# Designing a minibinder against a DUF4318 domain-containing protein

The target is a DUF4318 domain-containing protein from unclassified Bacillota.

Target sequence: MLKEFKELFSKLTTGVITIELDERYDDKTDLTNAVALYLTEEGSQCEVIDKDTIVVDGFHYTVNEKIIYSRIPFQQVVLRKIKE

Starting binder, 93 residues: HLSEKELMLMLGFDLLKFFSLFKQGMATKKNIIEMLGIAEFFKNKFKSKKVKEITEQFMELLNKFYNGEVSDLQFDSQFTSLMKQYIKELEKQ

This is the structural model for those sequences.
């Protein structure tokens, strides 16, 4: 049971987090800025440091579009924490 | 007749079920309320002061998430940190 529990936790922590934006952005810099704005409005401290990289509450993340359906009005974005 | 370890595993699996829903973008406000009730039930059964404290911190984080006081990334990071502490205490049992 403990081994299974720790394996489940490990599996969940190696994943990424997905957020949903109200608009689609074709330019990666525009996407990253939109993500930073979204997270700032949710109460995080955000800084864009590169066209695909943000700092959120002191941690570095890469920002990537998750393309599922090209015709949906919303854009899913995948944030992957950069190990320090 | 359940041991501290067994109670911690039961709550722990429920917390990870919630976290899985959260990671999929499927955690609802109803799910949060249910998880808070479960956490309070187990908190009252735990004997270890440290385990009670960690459980209270989970409940505080869940309340902040419910009220929109933490972002998805803040919730992810803080939940993960608390679960690491919880596992450390679970290993002592």
């Amino acid at each position: 049971m403990l081994k299974e529990f720790k394996e489940l936790f490990s599996k969940l922590t190696t994943g990424v987090i997905t957020i949903e934006l109200d608009e689609r952005y074709d330019d990666k810099t525009d996407l990253t800025n939109a993500v930073a704005l979204y997270l700032t409005e949710e109460g995080s401290q955000c800084e864009v440091i590169d066209k695909d990289t943000i700092v959120v509450d002191g941690f570095h993340y890469t920002v990537n579009e998750k393309i599922i359906y090209s015709r949906i009005p919303f854009q899913q974005v995948v944030l992957r924490k950069i190990k320090e | 007749h359940l041991s501290e370890k067994e109670l911690m595993l039961m709550l722990g699996f429920d917390l990870l079920k919630f976290f899985s829903l959260f990671k999929q973008g499927m955690a609802t406000k109803k799910n949060i309320i249910e998880m808070l009730g479960i956490a309070e039930f187990f908190k009252n059964k735990f004997k270890s002061k440290k385990v009670k404290e960690i459980t209270e911190q989970f409940m505080e984080l869940l309340n902040k998430f419910y009220n929109g006081e933490v972002s998805d990334l803040q919730f992810d990071s803080q939940f993960t940190s608390l679960m690491k502490q919880y596992i450390k205490e679970l290993e002592k049992q």

Every structure and every verdict on binding below was computed by structure prediction; none was measured.

## Around the target's Phe9, Leu12 and Thr13

Trial 1 combined T80I + K84N, both on the binder's helix 4, and the pair was predicted to improve binding. Thr80 had rested against the target's Phe9; Ile80 kept that contact and reached the target's Thr13 as well. Residue 84 touched Phe9 both as lysine and as asparagine. A likely reason is that isoleucine offers more nonpolar surface to an aromatic neighbor than threonine does, though the two replacements were not separated. Both were carried forward.

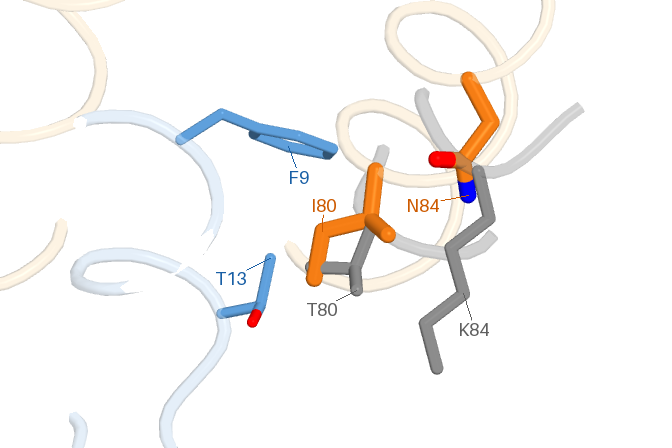
Trial 1, T80I + K84N, beside the target's Phe9 and Thr13, with the old side chains gray, the new ones orange and the target's residues blue. Each close-up shows one of several predicted models, with close polar atoms joined by dashes; the text goes by what most predictions agree on, which may be fewer bonds.

Trial 2 was F19W, on the binder's helix 1. The calculation put it level with the best design so far, so Phe19 stayed. The phenylalanine had touched only the target's Leu12, while the tryptophan also met Phe9 and Thr13. Those extra contacts did not show up as a predicted gain, and the contacts do not explain why.

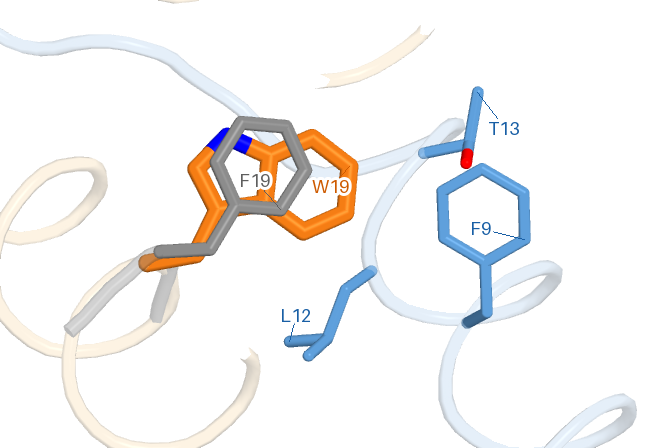
Trial 2, F19W, with the target's Phe9, Leu12 and Thr13.

## From the target's first helix to its strands

Trial 3 joined D76E + L90F on helix 4, and predicted affinity fell sharply. Asp76 had sat against the target's Ile17, and Leu90 against its Leu2 and Phe5. The variant's placement was too uncertain for new contacts to be read. Both new side chains are larger than the old ones, so crowding is a possible cause, but the trial cannot say at which position. Neither was kept.

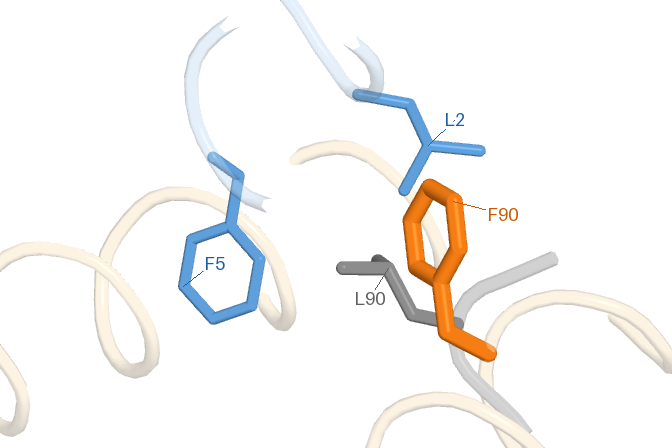
Trial 3, showing L90F near the target's Leu2 and Phe5.

Trial 4 brought together L9A + F13Y + E91D and came out far behind in the prediction. On helix 1, Leu9 had covered the target's Met1 and Phe5, and Phe13 had covered Met1, Phe5 and Leu8. On helix 4, Glu91 had formed a salt bridge with the target's Lys6. No reliable pose emerged for the variant. The loss of nonpolar bulk at residue 9 may have contributed, as may the added hydroxyl at 13 or the shorter acid at 91. The best design so far was unchanged.

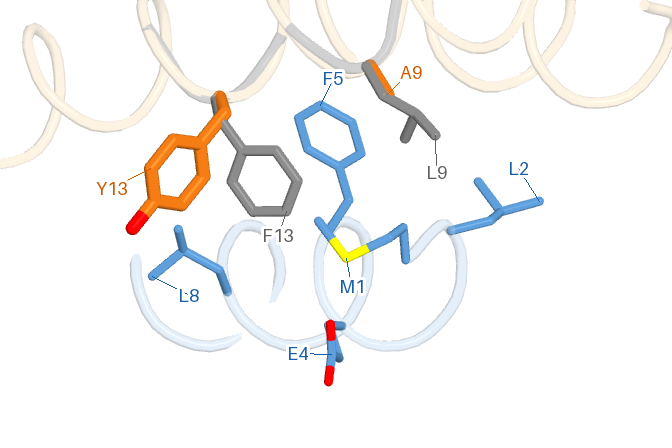
Trial 4, L9A and F13Y laid onto the earlier design's pose, near the target's Met1, Leu2, Glu4, Phe5 and Leu8.

Trial 5 paired L73Y + I80E on helix 4, and the calculation disfavored it. Leu73 had nestled among the target's Ile17, Leu39, Val56 and Tyr61, and Ile80 had lain against Phe9 and Thr13. The new contacts could not be assigned with confidence. A charged glutamate beside Phe9 is a plausible liability, but the larger, more polar tyrosine may have mattered just as much. Leu73 and Ile80 remained.

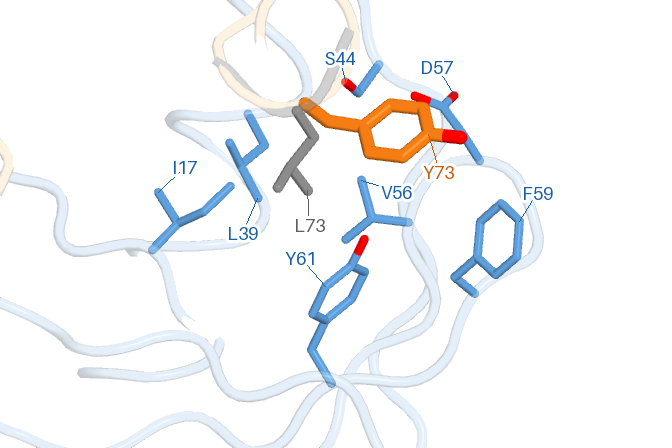
Trial 5, L73Y laid onto the earlier design's pose, among the target's Ile17, Leu39, Ser44, Val56, Asp57, Phe59 and Tyr61.

Trial 6 changed two leucines to methionine, L16M on helix 1 and L90M on helix 4, and underperformed in silico. Leu16 had been surrounded by the target's Phe5, Leu8, Phe9 and Leu12, while Leu90 had touched Leu2 and Phe5. The modelled pose was again unclear. Methionine is also nonpolar, so polarity is not the obvious culprit; its different shape and greater flexibility may have suited these sites less well. Both leucines stayed.

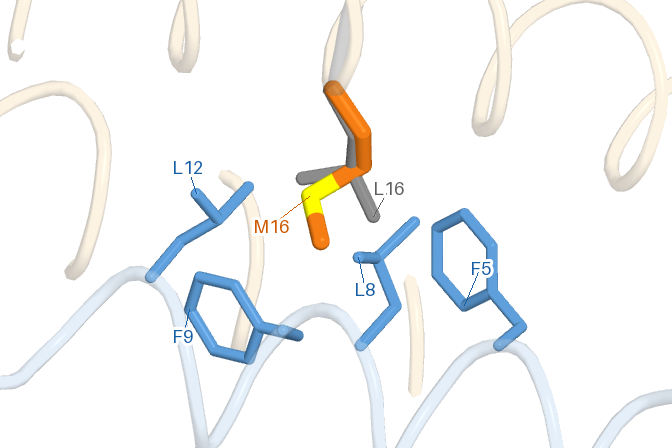
Trial 6, showing L16M with the target's Phe5, Leu8, Phe9 and Leu12.

## The target's Glu42 edge and neighboring strands

Trial 7 grouped F19W + D72I + L73I, and predicted affinity rose. At the start of helix 4, Asp72 had placed a negative charge close to the target's Glu42. Ile72 removed that charge and lay against Glu42, while the backbone hydrogen bond to Glu42 was kept. Ile73 still met Val56 and Tyr61 but gave up Leu73's contacts with Ile17 and Leu39. Trp19 again spanned Phe9, Leu12 and Thr13. Relief of the repulsion at Glu42 is a reasonable explanation, though this trial did not isolate it. All three replacements were carried forward.

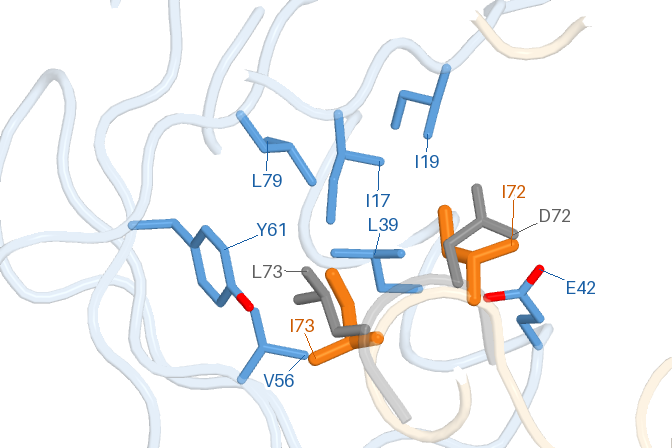
Trial 7, showing D72I and L73I near the target's Ile17, Ile19, Leu39, Glu42, Val56, Tyr61 and Leu79.

Trial 8 set S71L beside E91R and was predicted to impair binding severely. Ser71, in the loop before helix 4, had made a hydrogen bond to the target's Ser44 and touched Glu42. Glu91, near the far end of that helix, had held its salt bridge with Lys6. No dependable pose was available for the variant. Arginine would place like charge near Lys6, and leucine cannot make a side-chain hydrogen bond, so either change could have hurt. Ser71 and Glu91 were retained.

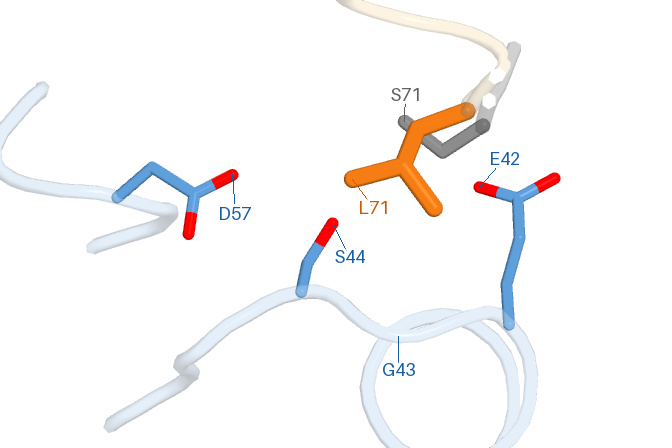
Trial 8, showing S71L near the target's Glu42, Gly43, Ser44 and Asp57.

Trial 9 combined F13N + I72M + I87K and came out behind in the prediction. Asn13 kept only a marginal contact with the target's Phe5, where Phe13 had also covered Met1 and Leu8. Met72 touched Ile19 and Glu42 but lost the backbone hydrogen bond to Glu42. Lys87, on helix 4, still met Phe5, Lys6 and Phe9, as Ile87 had. The clearest likely cost was the nonpolar surface lost at residue 13, yet the other changes may have added to it. None was kept.

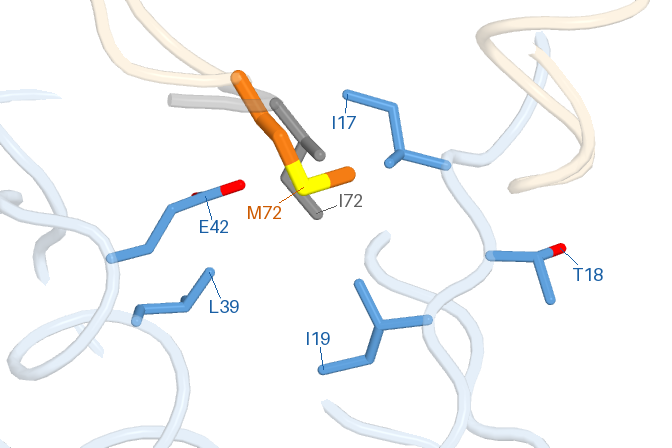
Trial 9, showing I72M near the target's Ile17, Thr18, Ile19, Leu39 and Glu42.

Trial 10 was a single replacement on helix 4, S77H, and the calculation favored it. Ser77 had rested against the target's Phe59. His77 kept that contact, added one with Lys81 and formed a hydrogen bond to Tyr61. A larger side chain that is both aromatic and polar plausibly suits this mixed patch. Because nothing else changed, the predicted gain belongs to this position, and His77 joined the best design so far.

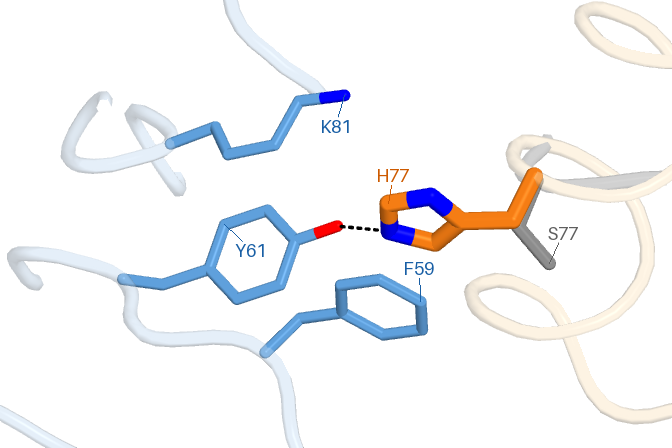
Trial 10, S77H, with the target's Phe59, Tyr61 and Lys81.

## Both binder helices, and the surface facing away

Trial 11 paired F13W on helix 1 with H77A on helix 4, and predicted affinity fell. Trp13 still met the target's Phe5 and Leu8 but exchanged Met1 for Glu4, and neighboring Leu9 also lost its contact with Met1. Ala77 kept Phe59 while losing Lys81 and the hydrogen bond to Tyr61. Alanine's small, nonpolar side chain cannot replace what histidine supplied there, although the tryptophan may share the blame. Phe13 and His77 stayed.

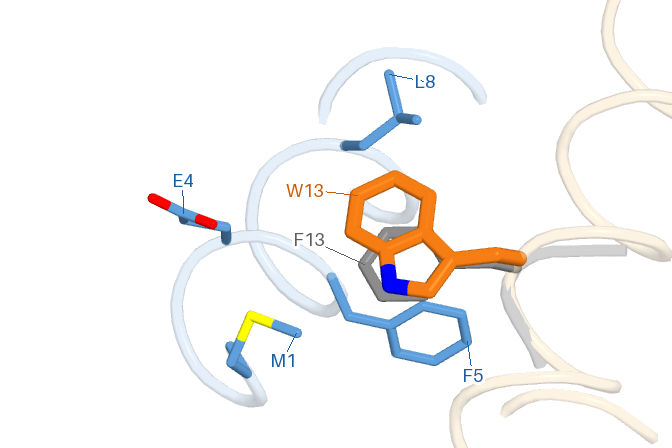
Trial 11, showing F13W near the target's Met1, Glu4, Phe5 and Leu8.

Trial 12 made four replacements, W19Y + K23D on helix 1 and I73N + I80W on helix 4, and ranked far behind in silico. Trp19 had met the target's Phe9, Leu12 and Thr13. Lys23 had made side-chain hydrogen bonds to the backbone of Leu12 and Gly15, Ile73 had touched Val56 and Tyr61, and Ile80 had touched Thr13. The variant's contacts could not be read reliably. Reversing the charge at 23 and placing a polar asparagine at 73 are both plausible causes. The best design so far stood.

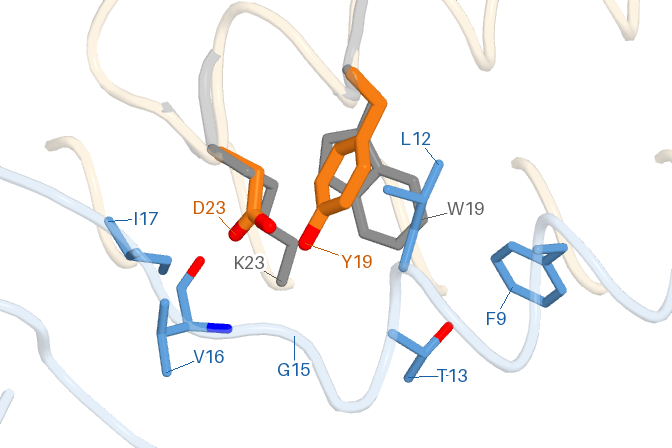
Trial 12, W19Y and K23D laid onto the earlier design's pose, near the target's Phe9, Leu12, Thr13, Gly15, Val16 and Ile17.

Trial 13 gathered W19F + M59K + I72D + H77S, and the combination was strongly disfavored by the calculation. Phe19 kept only the target's Leu12. Asp72 lost both the contact with Glu42 and the backbone hydrogen bond to it. Ser77 held Phe59 and a hydrogen bond to Tyr61 but lost Lys81. Residue 59, on helix 3, had no steady target contact before or after. Returning an acid to the neighborhood of Glu42 is a likely part of the problem, though not an isolated one. All four were dropped.

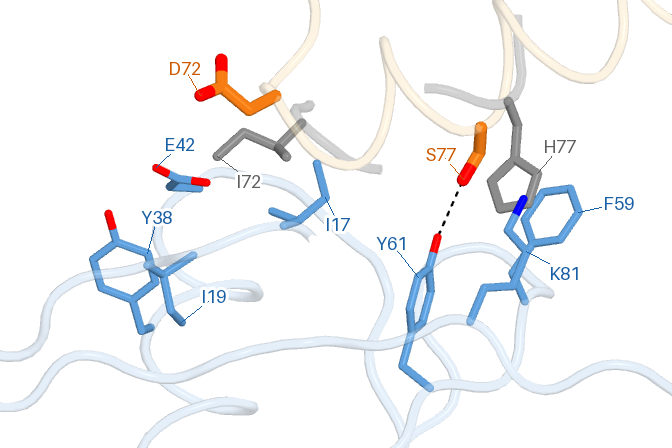
Trial 13, showing I72D and H77S near the target's Ile17, Ile19, Tyr38, Glu42, Phe59, Tyr61 and Lys81.

Trial 14 joined S20M on helix 1 to D76N on helix 4 and was predicted to impair binding. Residue 20 touched the target's Leu12 before and after, and residue 76 likewise kept Ile17. Nearby, Phe13 gained Glu4 and Lys23 gained Gly15. These contacts do not explain the predicted loss, so Ser20 and Asp76 were simply retained.

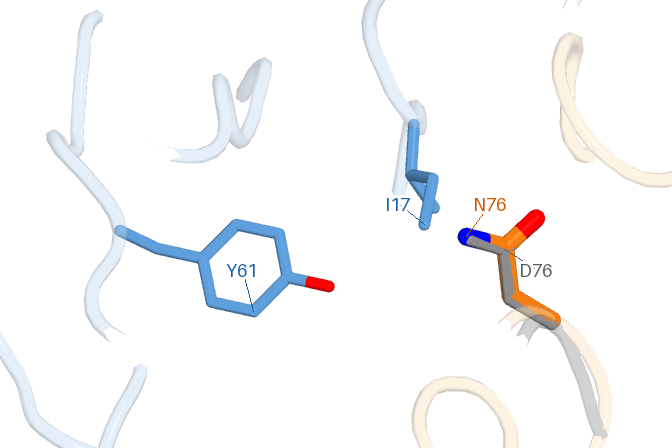
Trial 14, showing D76N near the target's Ile17 and Tyr61.

Trial 15 changed T55I + Y66K on helix 3, E69K in the following loop and L82I on helix 4, and it came out ahead in the prediction. None of these residues had a steady target contact, either before or after. The interface therefore offers no explanation, and the trial does not show which replacement mattered. All four were carried forward.

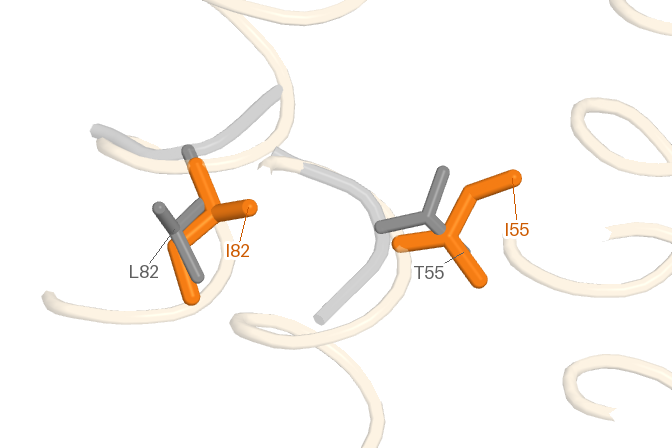
Trial 15, showing T55I and L82I, with no target residue close enough to be drawn.

## Back to Glu42, and along helix 1

Trial 16 was I72N alone, and predicted affinity dropped steeply. Asn72 kept the backbone hydrogen bond to the target's Glu42 but lost the side-chain contact that Ile72 had made with it. Elsewhere, His77 lost Lys81. The backbone bond was evidently not enough in the model, and the missing nonpolar side chain is the likeliest reason. Ile72 stayed.

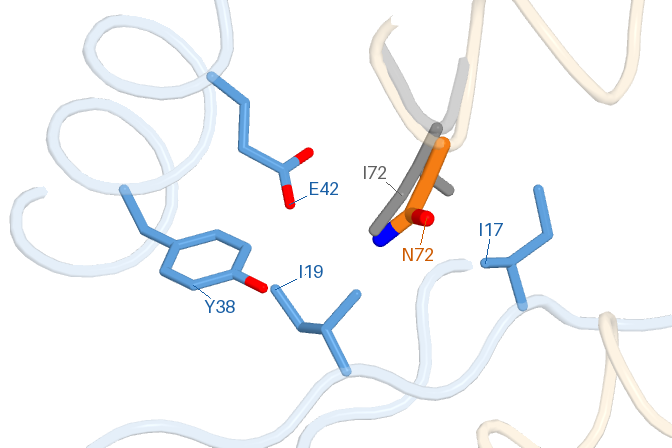
Trial 16, I72N, near the target's Ile17, Ile19, Tyr38 and Glu42.

Trial 17 combined F13M + L16Y + K23E on helix 1 with I72L on helix 4 and fell far behind in silico. Phe13 and Leu16 had covered the target's Met1, Phe5, Leu8, Phe9 and Leu12 between them. Lys23 had reached the backbone of Leu12 and Gly15 through its side chain. The new pose was not trustworthy. Glutamate reverses the charge at 23, a plausible handicap, but four simultaneous changes leave the cause open. None was adopted.

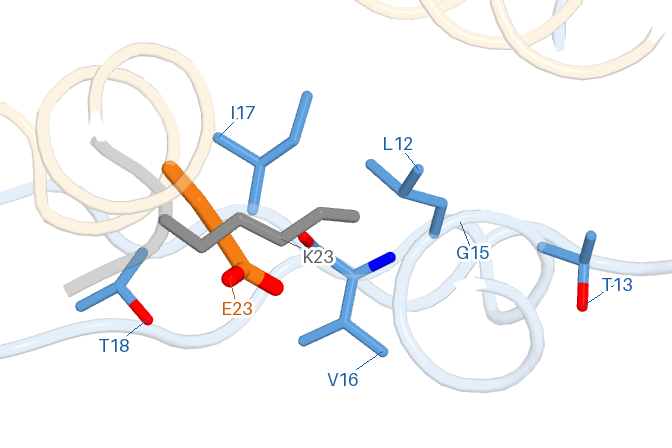
Trial 17, showing K23E near the target's Leu12, Thr13, Gly15, Val16, Ile17 and Thr18.

Trial 18 put together L9N + F13W + S71L + M83F, and the prediction was much poorer than for the best design so far. Asn9 retained only faint contact with the target's Met1 and Phe5. Trp13 again exchanged Met1 for Glu4. Leu71 touched Glu42, Gly43 and Ser44 but lost the hydrogen bond to Ser44, and Phe83, on helix 4, kept Phe9 while losing Phe5. Polar asparagine in a nonpolar pocket is one likely weakness among several. The earlier residues were kept.

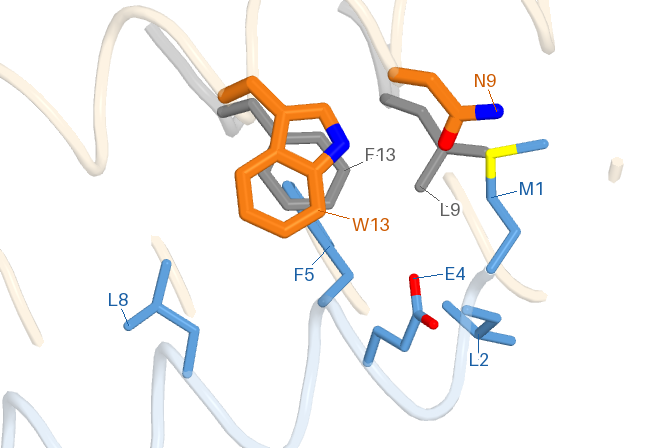
Trial 18, showing L9N and F13W near the target's Met1, Leu2, Glu4, Phe5 and Leu8.

Trial 19 combined G12K + W19Q on helix 1 with E91S on helix 4, and it was predicted to impair binding by a wide margin. Gly12 had only grazed the target's Phe5, Trp19 had covered Phe9, Leu12 and Thr13, and Glu91 had paired with Lys6. No clear pose was obtained. Serine cannot supply the charge that answers Lys6, and glutamine lacks tryptophan's aromatic surface; either could have contributed. The best design so far was unchanged.

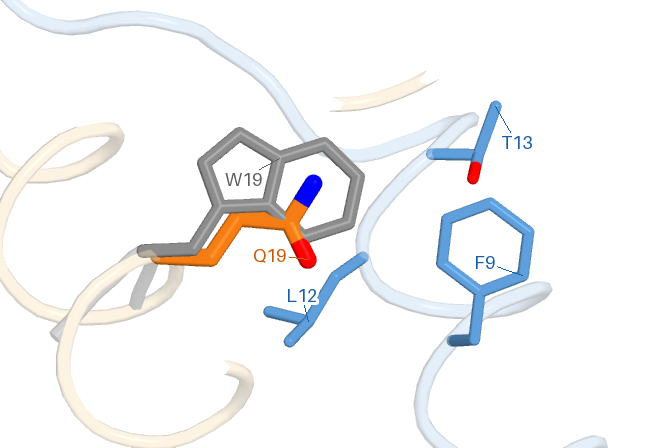
Trial 19, W19Q laid onto the earlier design's pose, near the target's Phe9, Leu12 and Thr13.

## The leading design

The best design overall was the one from trial 15, predicted to bind far better than the starting binder. It carries T80I, K84N, F19W, D72I, L73I, S77H, T55I, Y66K, E69K and L82I.

Leading binder: HLSEKELMLMLGFDLLKFWSLFKQGMATKKNIIEMLGIAEFFKNKFKSKKVKEIIEQFMELLNKFKNGKVSIIQFDHQFISIMNQYIKELEKQ

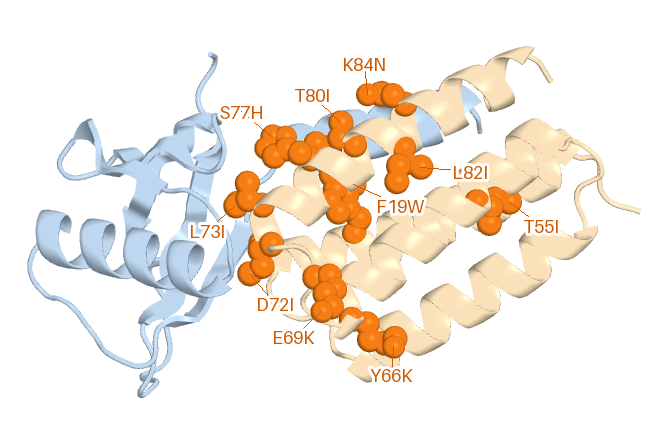
The whole complex, with the target pale blue, the binder pale orange and the side chains that differ from the start shown as orange spheres.

## What this target wants from a binder

The predictions favor a nonpolar face on helix 1 against the target's first helix. Leu9, Phe13 and Leu16 carry it, and every replacement tried there was in a losing combination. Tryptophan at 19 is compatible with the best design, but alone it only matched phenylalanine. Lys23 is best left alone: both acidic substitutes appeared in heavily losing groups.

On helix 4, the firmest lessons come from single replacements. Residue 72, beside the target's Glu42, favors isoleucine over asparagine; aspartate, methionine and leucine also lost, but in company. Residue 77 favors histidine over serine, facing Phe59, Tyr61 and Lys81. Isoleucine is a sound choice at 73 and 80, where polar or bulkier substitutes sat in losing groups. Leu90 and Glu91 also merit keeping, the latter for its charge pairing with Lys6, as does Ser71 in the preceding loop, though none of these was tested alone.

What to avoid, on this evidence, is negative charge near Glu42, positive charge near Lys6 at residue 91, and polar side chains in the nonpolar patches. Changes away from the interface deserve attention too, since one such group was predicted to help for reasons the contacts do not reveal.